Scientist: How does this antibody Fv sit on its target, S-adenosylmethionine decarboxylase proenzyme from the TACK group?

Starting design: VH: EVQLQESGPSLVKPSQTLSLTCSVTGDSIDDNEWSWIRKFPGNKLEYMGYILPDDYTYYHPSLKSRISITRDTSKNQYYLQLNSVTTEDTATYYCARDYYDYWGQGTSVTVSS VL: DIVLTQSPATLSVTPGDSVSLSCRASQSISSSLHWYQQKSHESPRLLIKYATISVSGIPSRFSGSGSGTDFTLSINSVETEDFGMYFCQQSLDYPYTFGGGTKLEIK

Target: MRREKGIHILLDLEGIEEKILDDSLYLNNLIDKVVKESGLKSFGTLYHKFVPQGFTSVTLLSASHISIHTWPEYGYIAADIFACEEPEKAVKAADILIRELKPKKVKKIIRRRGYIFTGYIVADRDGVSHRED

Predicted structure:
Amino acid sequence: MRREKGIHILLDLEGIEEKILDDSLYLNNLIDKVVKESGLKSFGTLYHKFVPQGFTSVTLLSASHISIHTWPEYGYIAADIFACEEPEKAVKAADILIRELKPKKVKKIIRRRGYIFTGYIVADRDGVSHRED
Amino acid sequence: EVQLQESGPSLVKPSQTLSLTCSVTGDSIDDNEWSWIRKFPGNKLEYMGYILPDDYTYYHPSLKSRISITRDTSKNQYYLQLNSVTTEDTATYYCARDYYDYWGQGTSVTVSS
Amino acid sequence: DIVLTQSPATLSVTPGDSVSLSCRASQSISSSLHWYQQKSHESPRLLIKYATISVSGIPSRFSGSGSGTDFTLSINSVETEDFGMYFCQQSLDYPYTFGGGTKLEIK
Repeated sequence: MRREKGIHILLDLEGIEEKILDDSLYLNNLIDKVVKESGLKSFGTLYHKFVPQGFTSVTLLSASHISIHTWPEYGYIAADIFACEEPEKAVKAADILIRELKPKKVKKIIRRRGYIFTGYIVADRDGVSHRED
Repeated sequence: EVQLQESGPSLVKPSQTLSLTCSVTGDSIDDNEWSWIRKFPGNKLEYMGYILPDDYTYYHPSLKSRISITRDTSKNQYYLQLNSVTTEDTATYYCARDYYDYWGQGTSVTVSS
Repeated sequence: DIVLTQSPATLSVTPGDSVSLSCRASQSISSSLHWYQQKSHESPRLLIKYATISVSGIPSRFSGSGSGTDFTLSINSVETEDFGMYFCQQSLDYPYTFGGGTKLEIK
């Protein structure tokens, strides 16, 4: 049919040292390491450091993204890795994140994305797409 | 409550194809990574390969020419096919989920004439 | 392929002893090492992931340490249910590989 399928890896990591999850320099360097070591290709990262604490970033990849969101006060990070191509690299990226962050508790879900539709999608007059039966 | 159960023949003749089924309950094989591992006599373990939700497969290089891992999401089952078996393929075969936190009980397969 | 060498091959102990099982990698695998237990007539059970991360439901007497090439699984005060085979496995690079195992047996 039309498109390559993708996978989406959802990570919930707990029991991580609070200082690490509020360290924007460390977290940006970690993202760079994840991208490089997994073989994914990055177009750049947008990030925001919160007051009093917390960090959010999205890294644009050639065919997808990596996002992370930290709650240092809970020792928690939510991450997602969406890969439209090269799913083995996304799996590796997730493993590198877990390895480096050393969480006490890991929840990982890998979901299929890019489901093939049997219907069709039309845009309304504002360019917002919707599905018709 | 996730359970994996292997099924298939316990005896296969050399040069034939070994076909095994992993039946999964308590989880959906639509998601996550599903693997095959085997244990040879003498307690040597070998990671054979996996299948991802987009049907991407990874195979051990030594098996790549004769292995196939497939799935049927409507039956919540995934499969191992190993072609052209020899006595060296005699092993206990396990199916396992991502991070190998859930393993099947294993099925013993002997390859002999 | 990354070779994992486990030692000793067999370790004979009395219940209540504390023991350490070794796994050595042929090259650095960072912390990408996992430990499994397999009792007689059972499937393997994951004990430790990423060298040091305890798995939910595993007794606290099991702990892992190490990074790079040298890794240790420690069992503090061995219980009779702990006897069996122990395997390490690396996930740094394909193909994923297992160690040859250590048999923990009663003295």

Colleague: All structures and binding effects here are computed, not measured. Numbering is sequential along each chain; binder residues carry VH or VL, and the rest are the target's.

VH Asn32 hydrogen-bonds to the backbone of Ile110 in a target strand, VH Asp31 forms a salt bridge with Arg111, and VH Pro53 rests alongside. VH Leu52 and VH Tyr56 cover a helical patch around Pro87, while VL Tyr50 meets Asp95, Ile98 and Arg99.

Scientist: Does VL I53Q make the binder stick better?

Colleague: Yes, predicted binding improves, and this candidate becomes the baseline. The CDR-L2 isoleucine lies against Pro103 and Lys104. Glutamine instead touches Lys102 and hydrogen-bonds to the Arg99 backbone, a plausible anchor for this edge. Hydrogen bonds also appear from VL Ser32 to Arg99 and VH Tyr56 to Glu88.

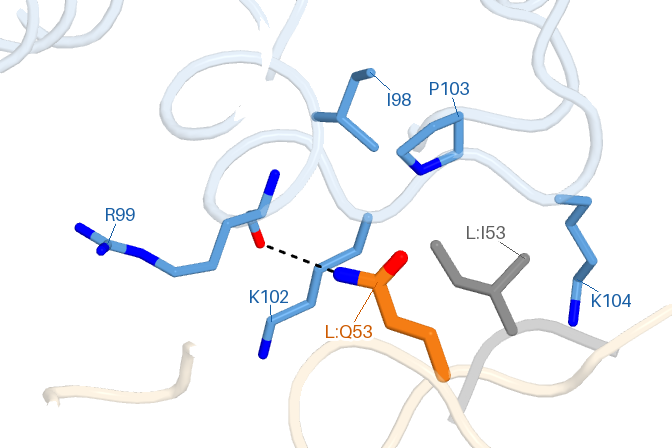
VL I53Q, with the old side chain gray, the new one orange, and target residues including Arg99, Lys102 and Pro103 blue. These views use one predicted model apiece and draw its polar contacts as dashes; a bond that most other predictions lack is treated as absent in the text.

Scientist: Is VH Y56L a gain-of-affinity mutation?

Colleague: No, predicted affinity falls sharply. Leucine at this CDR-H2 position still touches Pro87 but loses tyrosine's packing and hydrogen bond with Glu88. The binder shifts and VH Asn32 loses its bonds to Ile110, suggesting that the tyrosine helps position the neighbouring loop too.

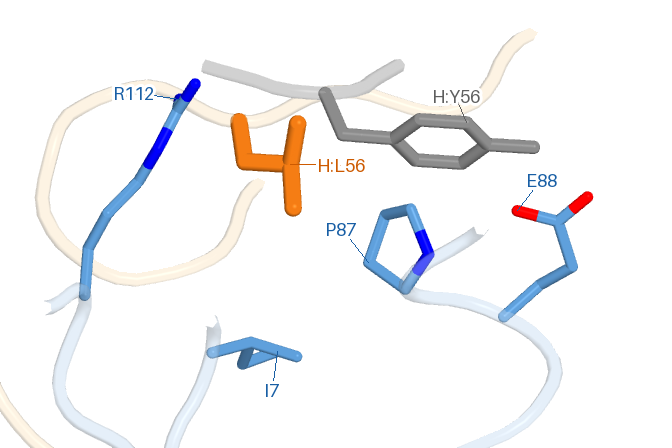
VH Y56L with target Pro87 and Glu88.

Scientist: Does VH D31H/Y56R hurt binding?

Colleague: Yes, severely in the prediction. The pair removes the aspartate that pairs with Arg111 and the ring covering Pro87 and Glu88. No reliable pose emerges, so the new contacts are unknown, and neither mutation can be blamed alone.

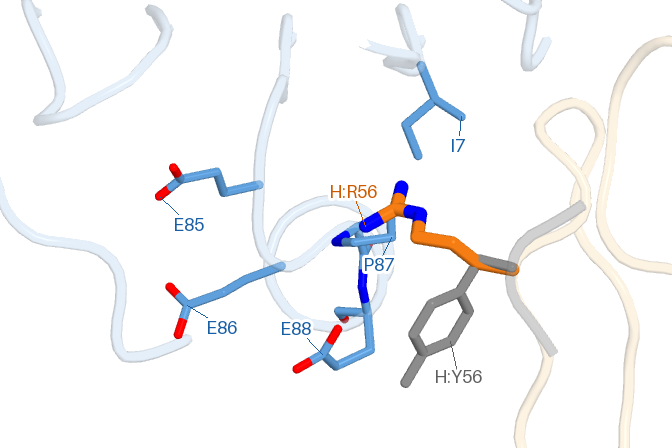
VH Y56R laid onto the earlier design's pose, near target Pro87 and Glu88.

Scientist: Might VL L92D make this a weaker binder?

Colleague: It is predicted to be about equivalent, so the baseline keeps leucine. Either residue at this CDR-L3 position hydrogen-bonds to Lys92 through its own backbone, which may be why the added charge brings no clear benefit.

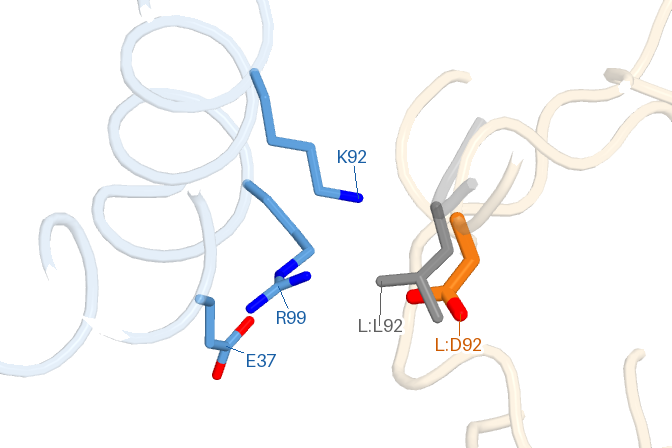
VL L92D with target Glu37, Lys92 and Arg99.

Scientist: In your view, does VL L92V tighten binding?

Colleague: No, modelled binding is far worse, and the binder cannot be placed with confidence. The baseline's backbone bond to Lys92 doesn't explain this. Valine branches closer to the backbone than leucine or aspartate does, so it might distort the loop.

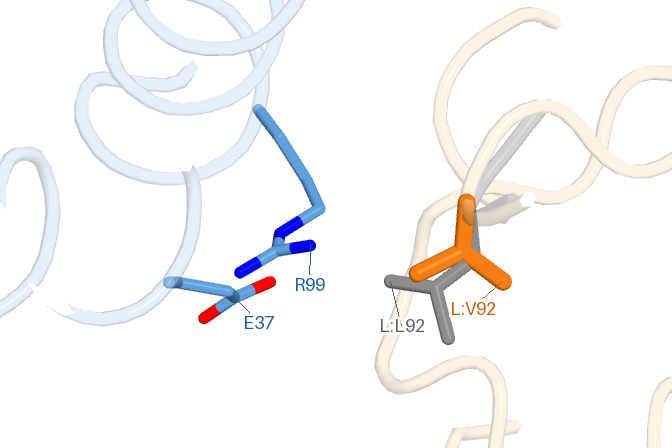
VL L92V laid onto the earlier design's pose, near target Glu37 and Arg99.

Scientist: Does VH Y56Q gain affinity?

Colleague: No, it greatly reduces predicted affinity and leaves the pose uncertain. Glutamine can form hydrogen bonds but lacks the broad ring that lies on Pro87 and Glu88. Polarity alone seems insufficient here.

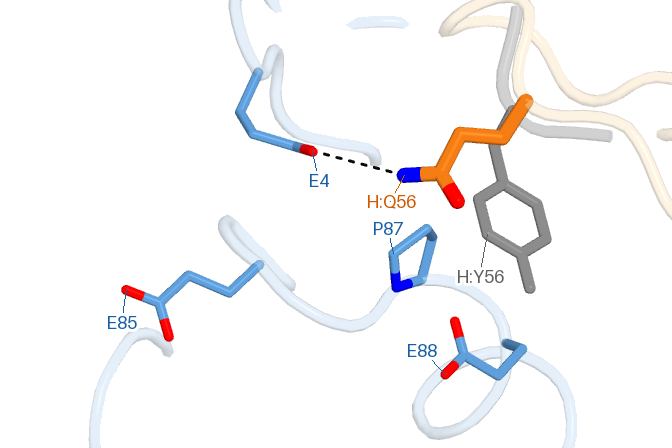
VH Y56Q with target Glu85, Pro87 and Glu88.

Scientist: Is VH D31N/N32S harmful to binding?

Colleague: Yes, computed binding worsens. In CDR-H1, the salt bridge to Arg111 becomes a hydrogen bond from VH Asn31, which also takes over the backbone pairing with Ile110. VH Ser32 only grazes the strand, and VH Pro53 loses Arg111 and Arg112. The shifted pairing may fit less well, though the mutations aren't separated here.

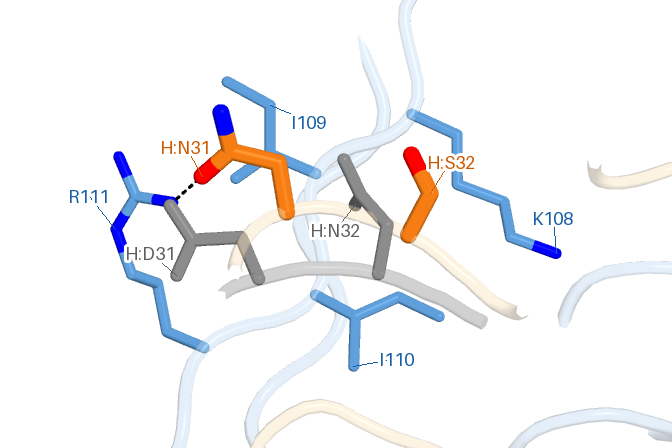
VH D31N/N32S beside target Lys108 through Arg111.

Scientist: I wonder whether VH Y50F/Y56F weakens the binder.

Colleague: Yes, it is expected to be much weaker. Both CDR-H2 rings lose their hydroxyls. VH Tyr50 only brushes Glu88, and its replacement makes no consistent contact. VH Phe56 keeps Pro87 and reaches Arg112 but gives up Glu88, while VH Asn32 loses its bonds to Ile110. The resemblance to VH Y56L points to the Glu88 interaction, without isolating it.

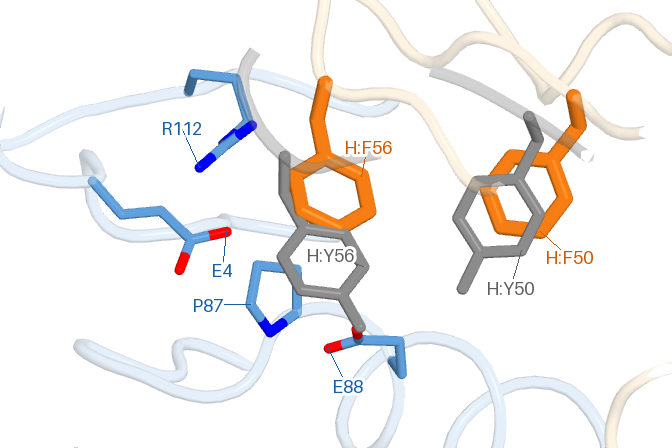
VH Y50F/Y56F with target Pro87, Glu88 and Arg112.

Scientist: Does VH E33L help the binder hold the target?

Colleague: Yes, predicted binding improves, and the mutation joins VL I53Q in the baseline. The CDR-H1 glutamate scarcely reaches Val91 and Ile110, whereas leucine settles against Val91. A nonpolar side chain probably suits this greasy patch better than a charge. VH Leu52 also gains Ile7, and VL Tyr94 bonds to the Glu88 backbone, although VH Tyr99 loses Ile98.

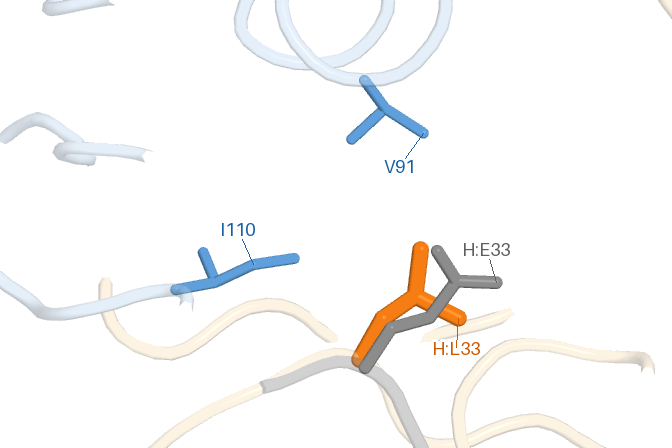
VH E33L with target Val91 and Ile110.

Scientist: Is VH D98Y an affinity-raising mutation?

Colleague: No, computed affinity drops steeply. The CDR-H3 aspartate forms a salt bridge with Lys108. Tyrosine touches Val91 and hydrogen-bonds to Asp95 and Lys108, but the charge pair is gone, and VL Tyr50 loses its own bond to Asp95. The new contacts apparently cannot repay those losses.

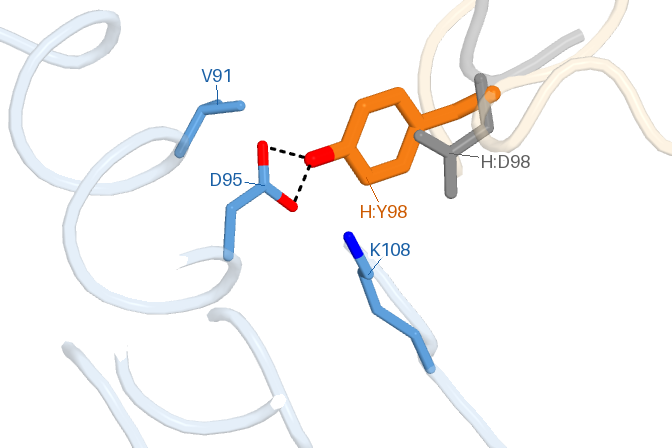
VH D98Y with target Val91, Asp95 and Lys108.

Scientist: Does VH P53Y/VL D93W hurt binding?

Colleague: Yes, predicted binding suffers badly. The tyrosine keeps proline's contacts with Ile110 and Arg111 and bonds to the Arg112 backbone, but VH Leu33 and VH Leu52 come off Val91. In CDR-L3, tryptophan trades a salt bridge with Lys92 for a glancing touch. Either mutation, or both, could be responsible.

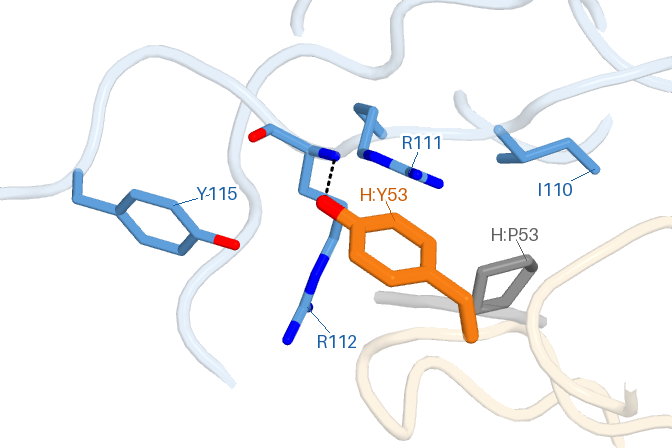
VH P53Y, with the old binder laid onto the new pose, near target Ile110, Arg111 and Arg112.

Scientist: Can you tell me whether VH L52R makes a weaker binder?

Colleague: Yes, far weaker by prediction, with no dependable pose. The leucine sits among Ile7, Pro87 and Val91, and a long, charged arginine is probably hard to accommodate in those nonpolar surroundings.

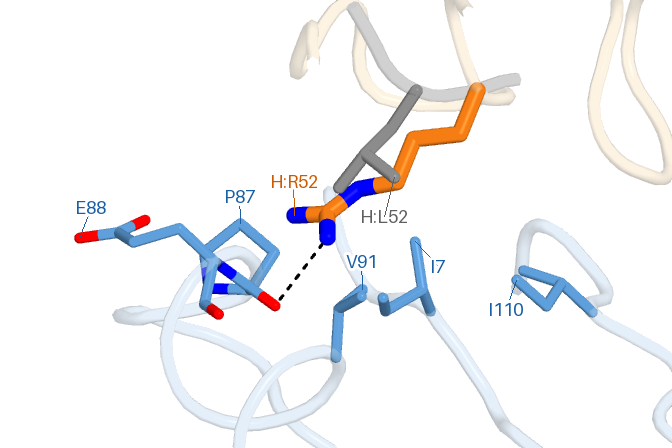
VH L52R with target Ile7, Pro87 and Val91.

Scientist: Would the binder stick better with VH N32V?

Colleague: No, modelled binding gets worse. Valine loses asparagine's hydrogen bonds to the Ile110 backbone and hardly meets the strand. Backbone pairing passes to VH Asp31, and VH Pro53 loses Arg111 and Arg112. The serine-containing candidate rearranges the same way, suggesting that asparagine's amide keeps this loop in register.

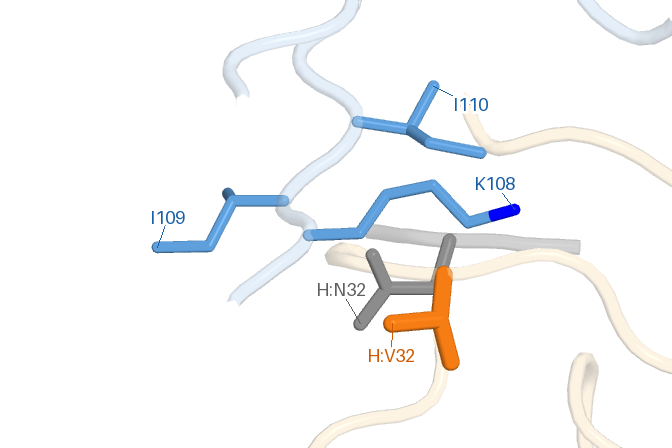
VH N32V with target Lys108, Ile109 and Ile110.

Scientist: Is there an affinity gain from VH L52F?

Colleague: No, a large loss is predicted. Phenylalanine keeps Pro87 and Val91 but exchanges Ile7 for Glu88, and VL Tyr94 loses its bond to the Glu88 backbone. Both side chains are nonpolar, so shape seems to matter too.

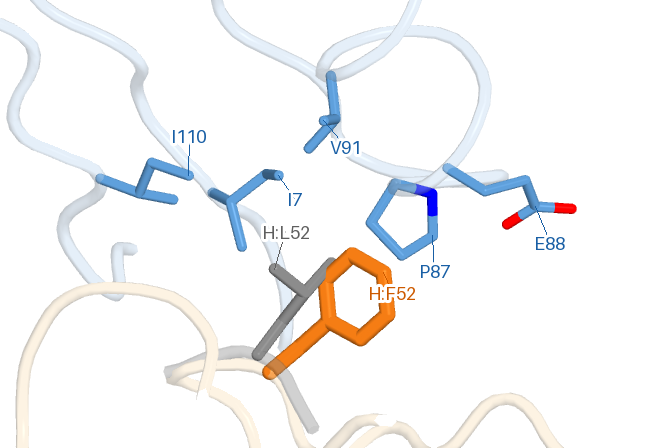
VH L52F with target Ile7, Pro87, Glu88 and Val91.

Scientist: Does VH L52M/P53Y impair binding?

Colleague: Yes, heavily in the prediction, and the pose is too uncertain to read. The pair replaces both the leucine on the nonpolar patch and the proline along the strand. Extra flexibility and bulk could disturb CDR-H2, but each mutation's share is unknown.

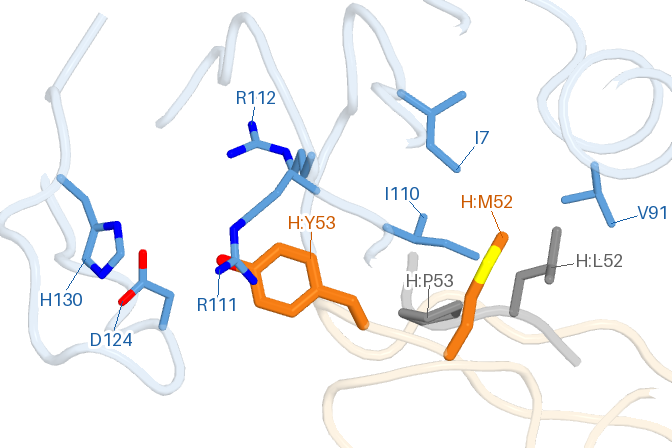
VH L52M/P53Y with target Ile7, Val91 and Ile110 through Arg112.

Scientist: I wonder whether VH Y99L/VL S91N makes the binder weaker.

Colleague: It is predicted to be stronger, in fact, and becomes the baseline. In CDR-H3, leucine gives up tyrosine's hydrogen bond to Asp95 and has no lasting target contact. In CDR-L3, asparagine bonds to Asp95 where the shorter serine has no steady partner. VH Tyr58 also gains contact with Glu88. The handover may serve Asp95 better, but the credit belongs to the pair.

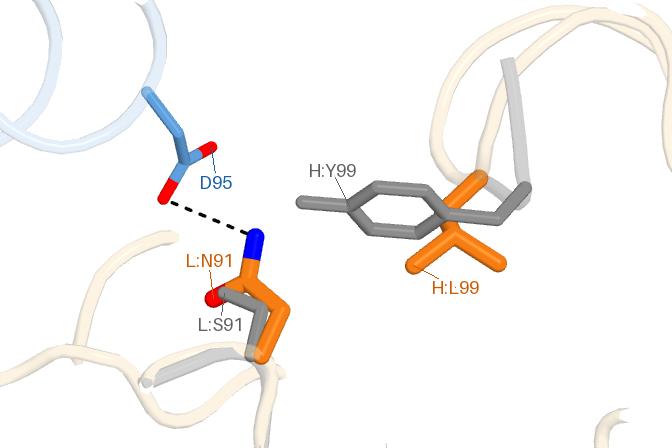
VH Y99L/VL S91N with target Asp95.

Scientist: Which design is best overall?

Colleague: That baseline, carrying VH E33L/Y99L and VL I53Q/S91N. Its interface is confidently modelled, and its predicted binding is far better than the starting design's.

Final design: VH: EVQLQESGPSLVKPSQTLSLTCSVTGDSIDDNLWSWIRKFPGNKLEYMGYILPDDYTYYHPSLKSRISITRDTSKNQYYLQLNSVTTEDTATYYCARDLYDYWGQGTSVTVSS VL: DIVLTQSPATLSVTPGDSVSLSCRASQSISSSLHWYQQKSHESPRLLIKYATQSVSGIPSRFSGSGSGTDFTLSINSVETEDFGMYFCQQNLDYPYTFGGGTKLEIK

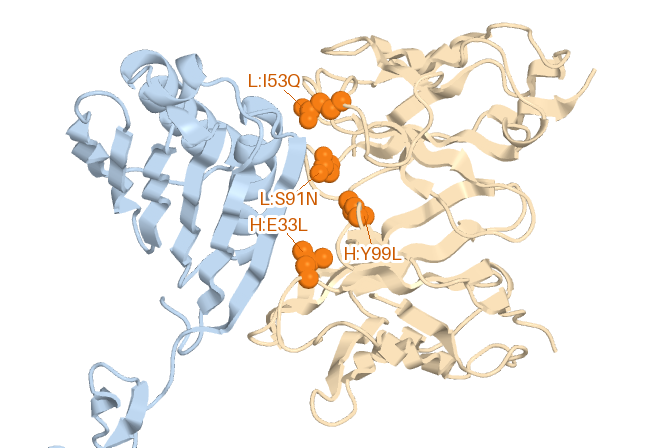
The whole final complex, with the target pale blue, the binder pale orange and side chains that differ from the start as orange spheres.

Scientist: What does this target want from a binder?

Colleague: The predictions favor leucine-sized nonpolar side chains on the patch around Val91, supplied by VH Leu33 and VH Leu52. Next to them, they favor VH Tyr56, apparently for both its ring and its hydroxyl at Pro87 and Glu88. Along the strand, they favor VH Asn32 bonding to the Ile110 backbone, with VH Pro53 retained nearby.

Around that core, the preferred design offers neutral hydrogen-bonding partners: VL Tyr50 and VL Asn91 for Asp95, and VL Gln53 for the Arg99 backbone. Acids meet the target's basic residues, with VH Asp98 at Lys108, VH Asp31 at Arg111 and VL Asp93 at Lys92, though the latter two acids are only changed in combinations.

The predictions argue against charge or an aromatic ring in place of VH Leu52, valine in place of VL Leu92, and trading an established salt bridge or backbone pairing for extra contacts elsewhere.